Scientist: Which surface of the target, a bacterial DUF427 domain-containing protein, does this minibinder cover?

The target sequence is MPISRIEPGPGQESVWDYPRPPRLEPSSRRVRVVFNDVVIADSQRTQRVLETSHPPVYYIPPEDVRQEYFTPTRRRTACEWKGAAAYFTITVGDRRAEHAAWCYPQPTPAFQAIQHYIAVYPNQMDACYLNDEQVQAQAGDFYGGWITQDIVGPFKGGAGTWGW

The starting binder is PPLPPLPVFVGIVSRDDDHPYFEFFEDDFPGLDLDDPRTRFVFVDLDDDGNVAVVVVNRPLTDEEIEALVPLFPEAARRELREKLRR

Predicted starting complex, target first:
């Protein structure tokens, strides 16, 4: 399928330059996640997953997450590259985001660096920040990519992007 | 002699991209420890139409067990299935 990619400018990355199979990369960018007026995660030592057509997904060390707000669910997914994910519902006060976060308890060898690290769906949070920039959520119900001004698409997830 | 029953599960999913996901509930696999490091999820393309088999195993299979499993799959999938199960 021909894709009319956006040329990245200085300081930008194209998601079409990311690899498939996906690759991990450590990040020192400050990640903050806000839900119901609480910062439920704050980290400068995440791992980001880079995959063709997708904005990066940030995986947060559990030590940097306020885990008291996270309740395991029975939902699982399996991914060819990362292994089996376990899911969490986030509850803060009277607000609840069902199946809004996941981790890999036993990732494949290539993804051991994110064992137990927590990722969230940005569209289910009140805000996610990369440094001081508020993240735009990747479109679609299954993907959790973090879109910022330094990342250019077009991005998988919207209408007409199956097969990307 | 007949082979013992294989402790495998097979599901079929559609490939939305080159990176298919298999969604399930933890109770769908009674008797499997999904967090055991020996548990593997092996994805094999069945055809050119985007159908993918997900094979779940709880231990490495012997060559005899692999060859007993392979004929249950379409011819186009058999080489990939052998290769991935032997890893």
């Amino acid at each position: 399928m021909p894709i009319s990619r956006i040329e990245p400018g200085p300081g930008q990355e194209s998601v079409w330059d990311y690899p498939r199979p996906p690759r991990l990369e450590p990040s020192s960018r400050r990640v903050r996640v806000v839900f119901n007026d609480v910062v439920i995660a704050d980290s400068q030592r995440t791992q980001r997953v880079l995959e063709t057509s997708h904005p990066p997904v940030y995986y947060i060390p559990p030590e940097d997450v306020r885990q008291e707000y996270f309740t395991p669910t029975r939902r699982r997914t399996a991914c060819e590259w990362k292994g089996a994910a376990a899911y969490f519902t986030i509850t803060v006060g009277d607000r609840r985001a069902e199946h809004a976060a996941w981790c890999y308890p036993q990732p494949t060898p290539a993804f051991q660096a994110i064992q137990h690290y927590i990722a969230v769906y940005p569209n289910q949070m009140d805000a996610c920040y990369l440094n001081d920039e508020q993240v735009q959520a990747q479109a679609g119900d299954f993907y959790g990519g973090w879109i910022t001004q330094d990342i250019v698409g077009p991005f998988k997830g919207g209408a007409g992007t199956w097969g990307w | 002699p007949p082979l013992p029953p294989l402790p495998v599960f097979v599901g079929i999913v559609s490939r939305d991209d080159d990176h298919p996901y298999f969604e399930f509930f933890e109770d769908d696999f009674p008797g499997l420890d999904l967090d055991d490091p020996r548990t593997r999820f092996v994805f094999v393309d069945l055809d050119d139409d985007g159908n993918v088999a997900v094979v779940v195993v709880n231990r490495p299979l012997t060559d005899e067990e692999i060859e007993a499993l392979v004929p249950l799959f379409p011819e186009a999938a058999r080489r990939e299935l052998r290769e991935k199960l032997r890893r």

Colleague: It covers an exposed strand and nearby loops. The binder's second strand pairs with the target's backbone from Arg74 to Ala78, while a binder loop reaches the target's Glu51, Trp81 and Lys156. The structures are modeled, so every binding effect is a prediction rather than a measurement.

Scientist: Each trial starts from the baseline, the best design so far. Is it neutral to put arginine in place of the binder's Glu23, serine in place of Glu26, leucine in place of Phe41 and methionine in place of Phe43?

Colleague: No, it's predicted to be very detrimental, with no reliable pose. Glu23 forms a salt bridge with the target's Arg75, which arginine would probably repel. Both phenylalanines rest on the target's Ala78, though, so their loss may also matter.

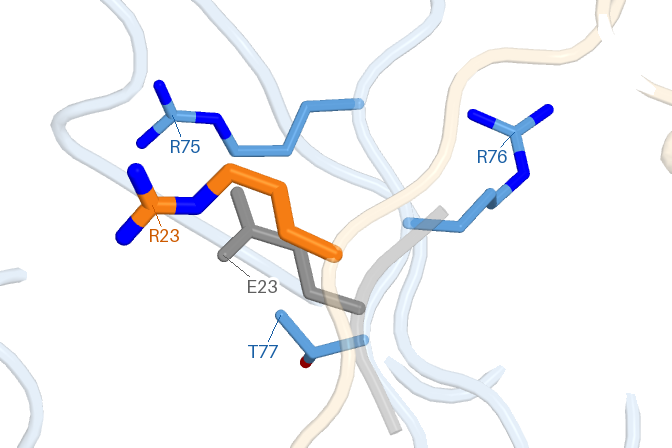
Arginine in place of Glu23 near Arg75, Arg76 and Thr77, with old side chains gray, new ones orange and target residues blue. Each close-up shows one of several predicted models, with close polar atoms joined by dashes; some don't hold up in repeat predictions, and the text doesn't count them.

Scientist: Does affinity rise or fall with histidine in place of Asp16 and valine in place of Glu26?

Colleague: Predicted affinity falls. Histidine lies against the target's Trp162 but gives up aspartate's bonds to Tyr143, Lys156 and Gly163. Valine keeps the backbone bond to the target's Arg74, but removes another negative charge.

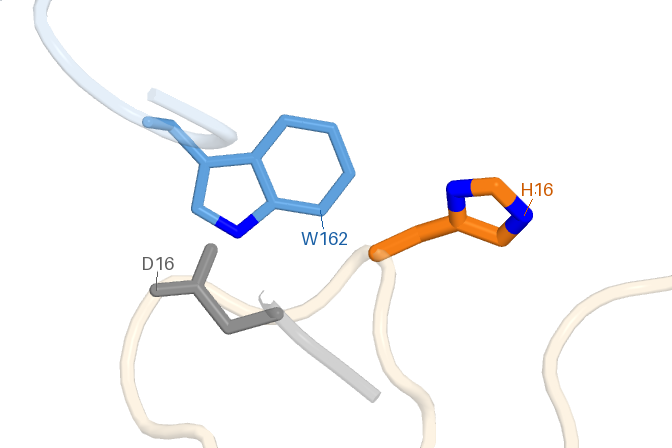
Histidine in place of Asp16 beside the target's Trp162, with the old binder overlaid on the new pose.

Scientist: Does it bind less well with aspartate in place of Ser14 and of Glu23, and serine in place of Asp16 and of His19?

Colleague: No, about as well in the model, so the baseline stays. Ser19 hydrogen-bonds to the target's Glu51 and Trp81, and Asp23 still pairs with Arg75. Ser16 loses the salt bridge to the target's Lys156, perhaps offset by a new one from binder Arg15 to Glu80.

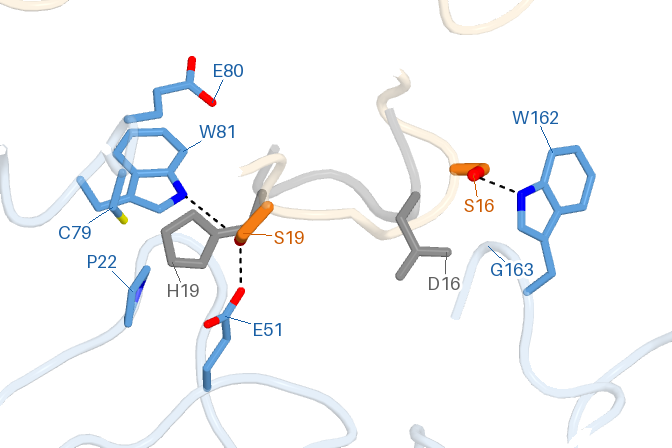
Serine in place of His19 and of Asp16, near the target's Glu51, Trp81, Trp162 and Gly163.

Scientist: How would tyrosine in place of Phe22 and lysine in place of Glu26 change engagement?

Colleague: Predicted engagement weakens sharply, leaving no dependable pose. Both original residues bond to the target through their backbones. Lysine brings positive charge near the target's Arg74 and Arg76, a plausible but unisolated cause.

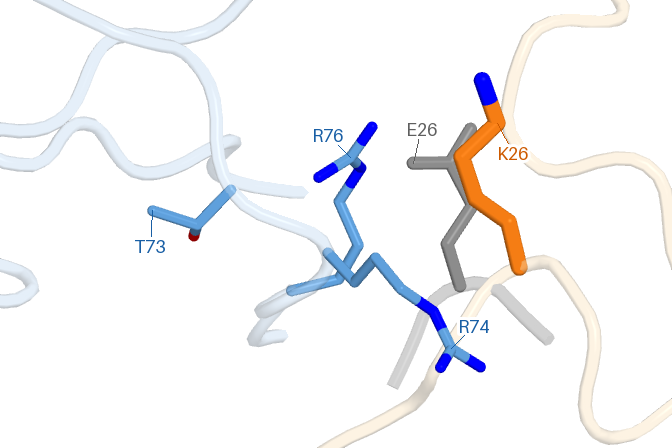
Lysine in place of Glu26, near the target's Thr73, Arg74 and Arg76.

Scientist: Are glutamine in place of Tyr21 and tyrosine in place of Phe41 neutral?

Colleague: No, they're predicted to do great harm, and the binder's position becomes uncertain. Tyr21 lies against the target's Cys79 and Phe142, and Phe41 against Ala78 and Ala84. Added polarity may suit those nonpolar contacts poorly.

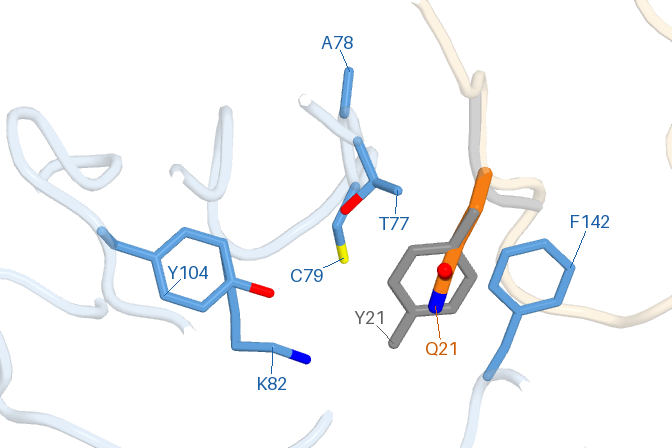
Glutamine in place of Tyr21, near the target's Cys79, Lys82 and Phe142.

Scientist: Is affinity gained or lost with arginine in place of Ser14, glycine in place of Asp17, and aspartate in place of Glu23 and of Phe25?

Colleague: It's predicted to be gained, and all four carry into a new baseline. Asp25 adds a salt bridge to the target's Arg74, Asp23 holds Arg75, and Gly17 removes a negative charge near Glu51. Arg14 makes no lasting contact, while binder Tyr21 gains a hydrogen bond to the target's Lys82. Better charge matching may explain the gain, though no replacement is isolated.

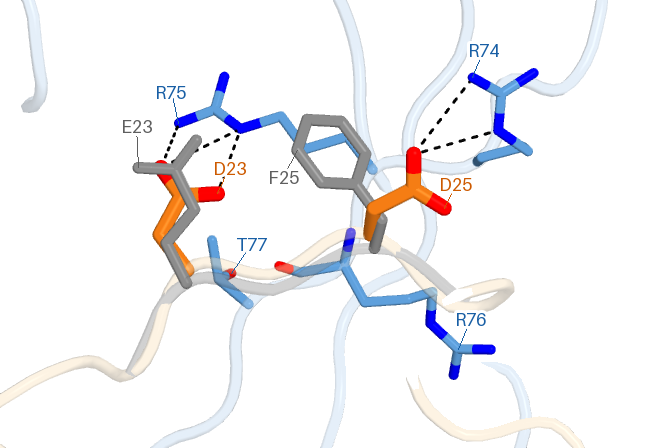
Aspartate in place of Glu23 and of Phe25, along the target's Arg74 to Thr77.

Scientist: Does it bind less well with phenylalanine in place of Tyr21 and valine in place of Glu26?

Colleague: Yes, less well by prediction. Phenylalanine keeps the target's Cys79 but loses Phe142 and, lacking a hydroxyl, the bond to Lys82. Valine forfeits the salt bridge that Glu26 makes with the target's Arg76 in this baseline.

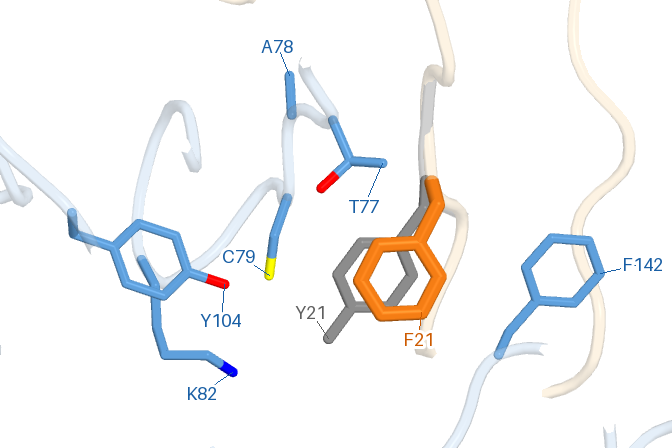
Phenylalanine in place of Tyr21, near the target's Cys79, Lys82 and Phe142.

Scientist: How does engagement change with isoleucine in place of Val10 and phenylalanine in place of Tyr21?

Colleague: It weakens in the model. Position 10 has no stable target contact either way, so the same losses at position 21 are the likelier cause.

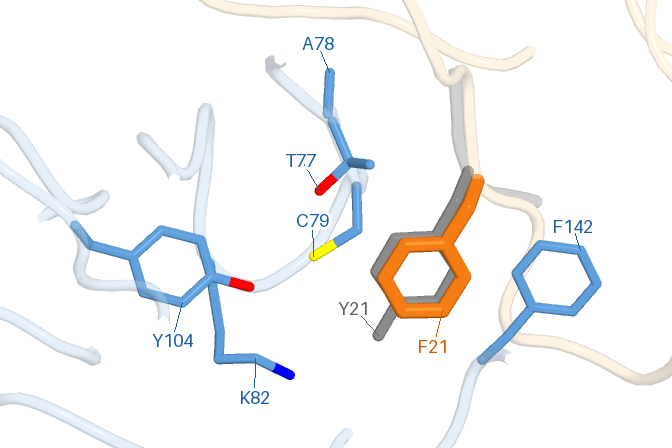
Phenylalanine in place of Tyr21, with the target's Thr77, Cys79, Lys82 and Phe142.

Scientist: Are valine in place of Tyr21 and serine in place of Asp36 neutral?

Colleague: No, they're predicted to be beneficial, and both join the baseline. Valine trades tyrosine's contacts for the target's Thr77, while serine just grazes Gln106. So the bond to the target's Lys82 is dispensable. A small branched side chain may fit the strand better, but serine could share the credit.

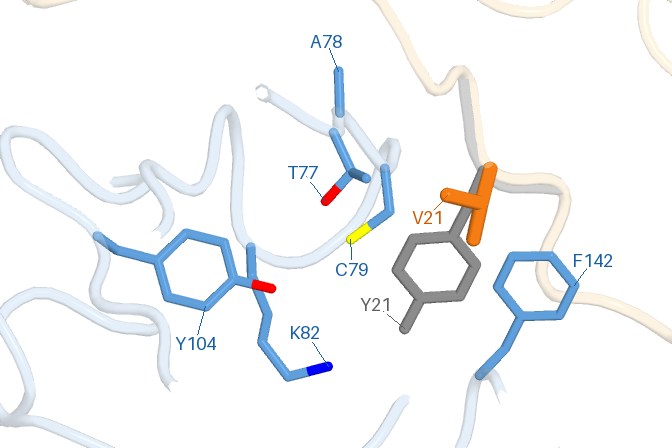
Valine in place of Tyr21, near the target's Thr77, Cys79 and Phe142.

Scientist: Does affinity go up or down with valine in place of His19 and alanine in place of Glu26?

Colleague: Predicted affinity goes down. Valine still touches the target's Trp81 but loses Cys79 and the hydrogen bond to Glu51. Alanine cannot form the salt bridge with the target's Arg76. Either loss could matter.

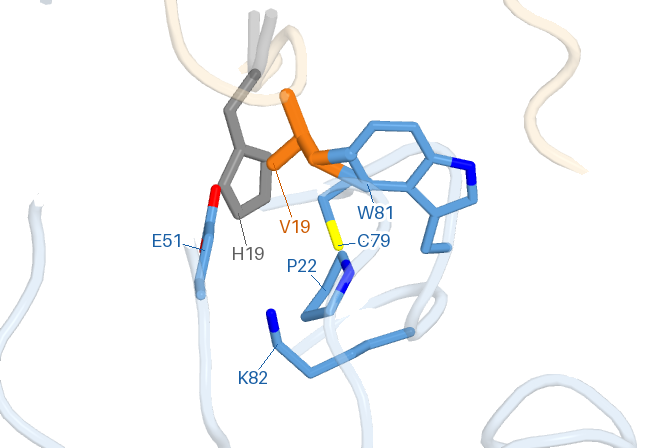
Valine in place of His19, near the target's Glu51, Cys79 and Trp81.

Scientist: Is binding poorer with alanine in place of Glu26 and leucine in place of Pro37?

Colleague: Yes, it's predicted to be poorer. Leucine keeps proline's contact with the target's Gln106, but the target's Arg76 loses its salt bridges to binder positions 26 and 35. That arginine seems to favor acidic partners.

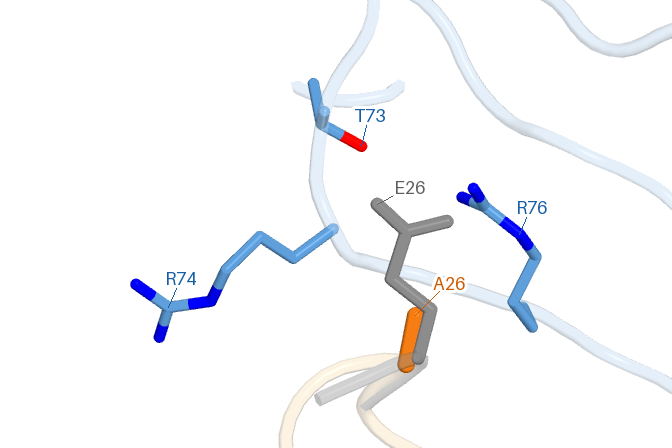
Alanine in place of Glu26, near the target's Arg74 and Arg76.

Scientist: What happens to engagement with leucine in place of Val21, tyrosine in place of Phe24, asparagine in place of Asp25 and histidine in place of Phe43?

Colleague: Modeled engagement weakens greatly, and no trustworthy pose emerges. Asparagine removes a charge facing the target's Arg74, while tyrosine and histidine add polarity where phenylalanines cover the target's Arg76 to Glu80. The causes can't be separated.

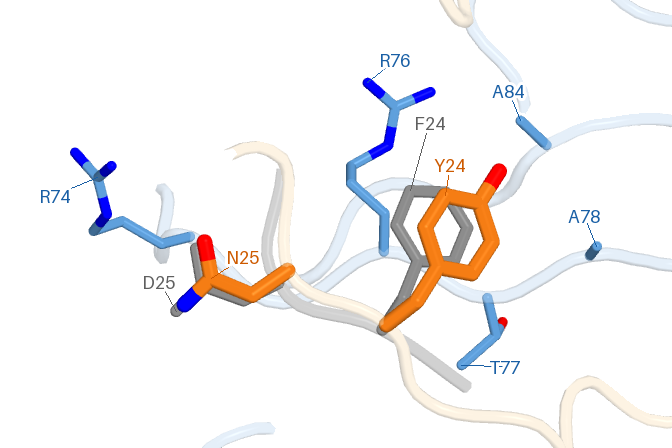
Tyrosine in place of Phe24 and asparagine in place of Asp25, near the target's Arg74, Arg76 and Thr77.

Scientist: Are proline in place of Arg15 and methionine in place of Phe41 neutral?

Colleague: No, they're predicted to be highly detrimental. Proline brushes the target's Trp162 as arginine does, and methionine keeps Ala78 while adding Gly83 and Ala84. Binder His19 and Pro37 lose some packing, but the contacts hardly explain so large a drop.

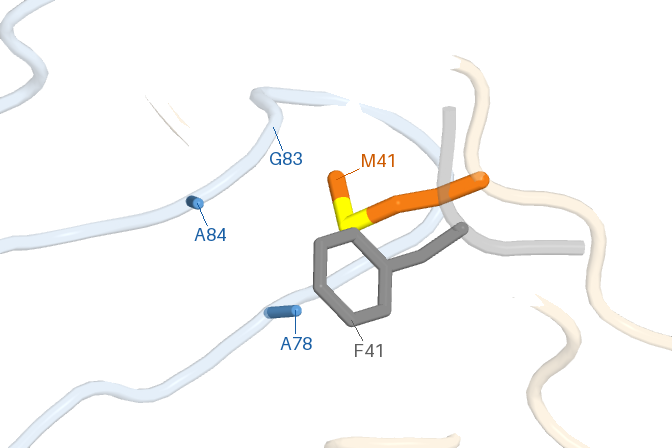
Methionine in place of Phe41, near the target's Ala78, Gly83 and Ala84.

Scientist: Is affinity gained or lost with valine in place of Arg15 and threonine in place of Pro37?

Colleague: It's lost, the model predicts. Both keep their predecessors' contacts, with the target's Trp162 and Gln106 respectively. Binder His19 again slips off the target's Cys79, hinting at a shifted loop, but the cause is unclear.

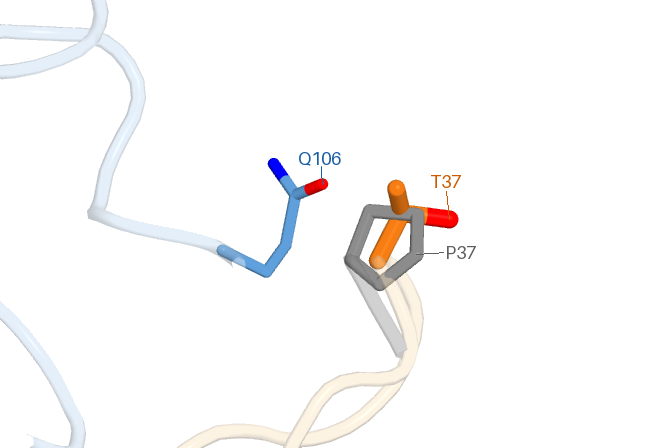
Threonine in place of Pro37, beside the target's Gln106.

Scientist: Does it bind less well with glutamate in place of Phe24 and proline in place of Ser36?

Colleague: Yes, far less well by prediction, with no convincing pose. Phe24 packs against the target's Arg76 and Thr77, and an acid may be a poor substitute for that ring, even beside arginine. Proline could also distort its loop.

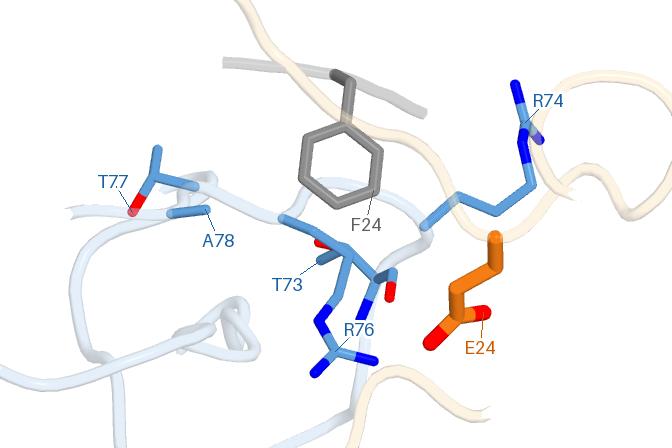
Glutamate in place of Phe24 near the target's Arg76 and Thr77, with the variant overlaid on the earlier pose.

Scientist: How would histidine in place of Asp16 and alanine in place of Pro20 affect engagement?

Colleague: They weaken predicted engagement. Histidine exchanges aspartate's network, including the salt bridge to the target's Lys156, for a backbone bond to that lysine. Ala20 gains a backbone bond to the target's Glu80, whose salt bridge switches from binder Lys84 to Arg15, apparently without compensating.

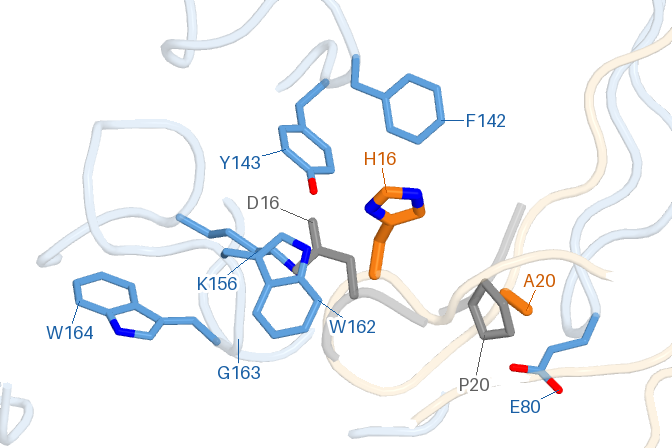
Histidine in place of Asp16 and alanine in place of Pro20, near the target's Glu80, Tyr143 and Lys156.

Scientist: Are serine in place of Asp16 and methionine in place of Leu34 neutral?

Colleague: No, they're predicted to be detrimental. Methionine keeps leucine's contact with the target's Arg76. Serine bonds to the target's Lys156 and Trp162 but loses Tyr143 and Gly163. Binder Asp18 takes over the Lys156 salt bridge, yet comes close to the target's like-charged Glu51. Serine's earlier tolerance suggests that context matters.

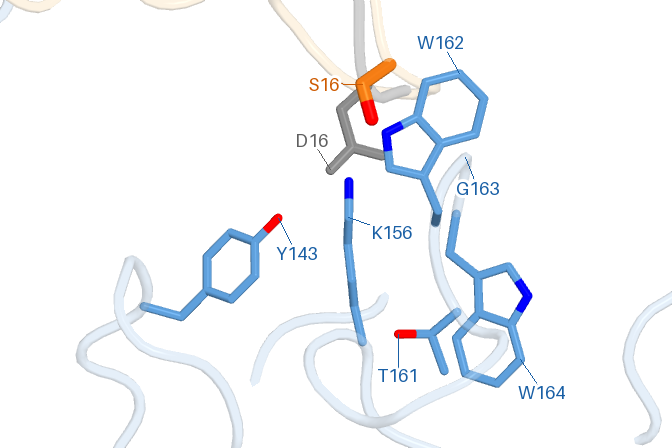
Serine in place of Asp16, near the target's Tyr143, Lys156, Trp162 and Gly163.

Scientist: Does affinity rise or fall with isoleucine in place of His19 and valine in place of Ser36?

Colleague: Predicted affinity falls steeply. Isoleucine presses against the target's Pro22, Glu51 and Trp81 but cannot make histidine's hydrogen bond. Val36 has no stable contact, and neighboring Asp35 loses the target's Arg76 and Pro105. Both loops may contribute.

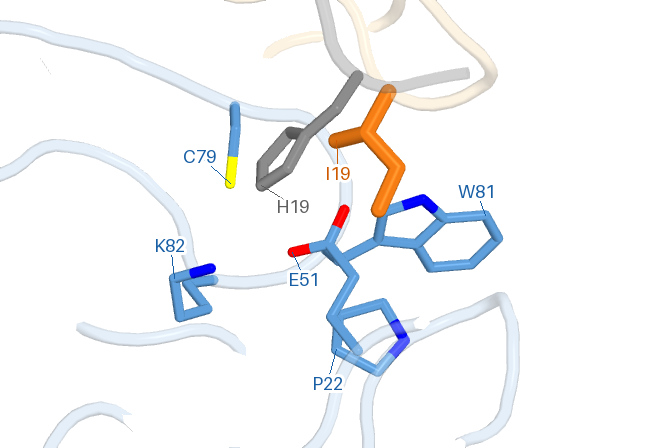
Isoleucine in place of His19, near the target's Pro22, Glu51 and Trp81.

Scientist: Which design is best overall?

Colleague: The baseline carrying Arg14, Gly17, Val21, Asp23, Asp25 and Ser36, which has a confidently modeled interface and is predicted to bind far better than the start.

Its sequence is PPLPPLPVFVGIVRRDGDHPVFDFDEDDFPGLDLDSPRTRFVFVDLDDDGNVAVVVVNRPLTDEEIEALVPLFPEAARRELREKLRR

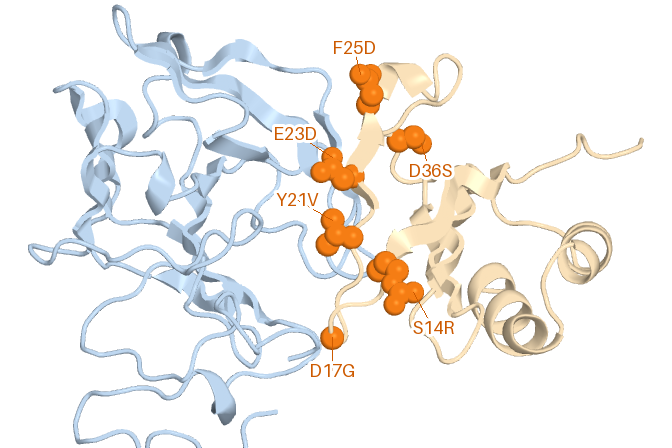
The final complex, with the target pale blue, the binder pale orange and changed side chains as orange spheres.

Scientist: What does this target want from a binder?

Colleague: The predictions favor a strand paired through the backbone at binder positions 22, 24 and 26, with acids at 23, 25, 26, 27 and 35 facing the target's Arg74, Arg75 and Arg76. They favor phenylalanines at 24, 41 and 43 over that target strand, and valine at 21 against Thr77. In the binder's loop, they favor aspartate at 16 for the target's Tyr143 and Lys156, and a hydrogen-bonding side chain at 19 for Glu51.

Since replacements always come in groups, individual preferences are inferences. The predictions argue against positive charge facing the arginines, losing the acid at 26, aliphatic side chains at 19, phenylalanine at 21, and replacing the rings at 24, 41 and 43.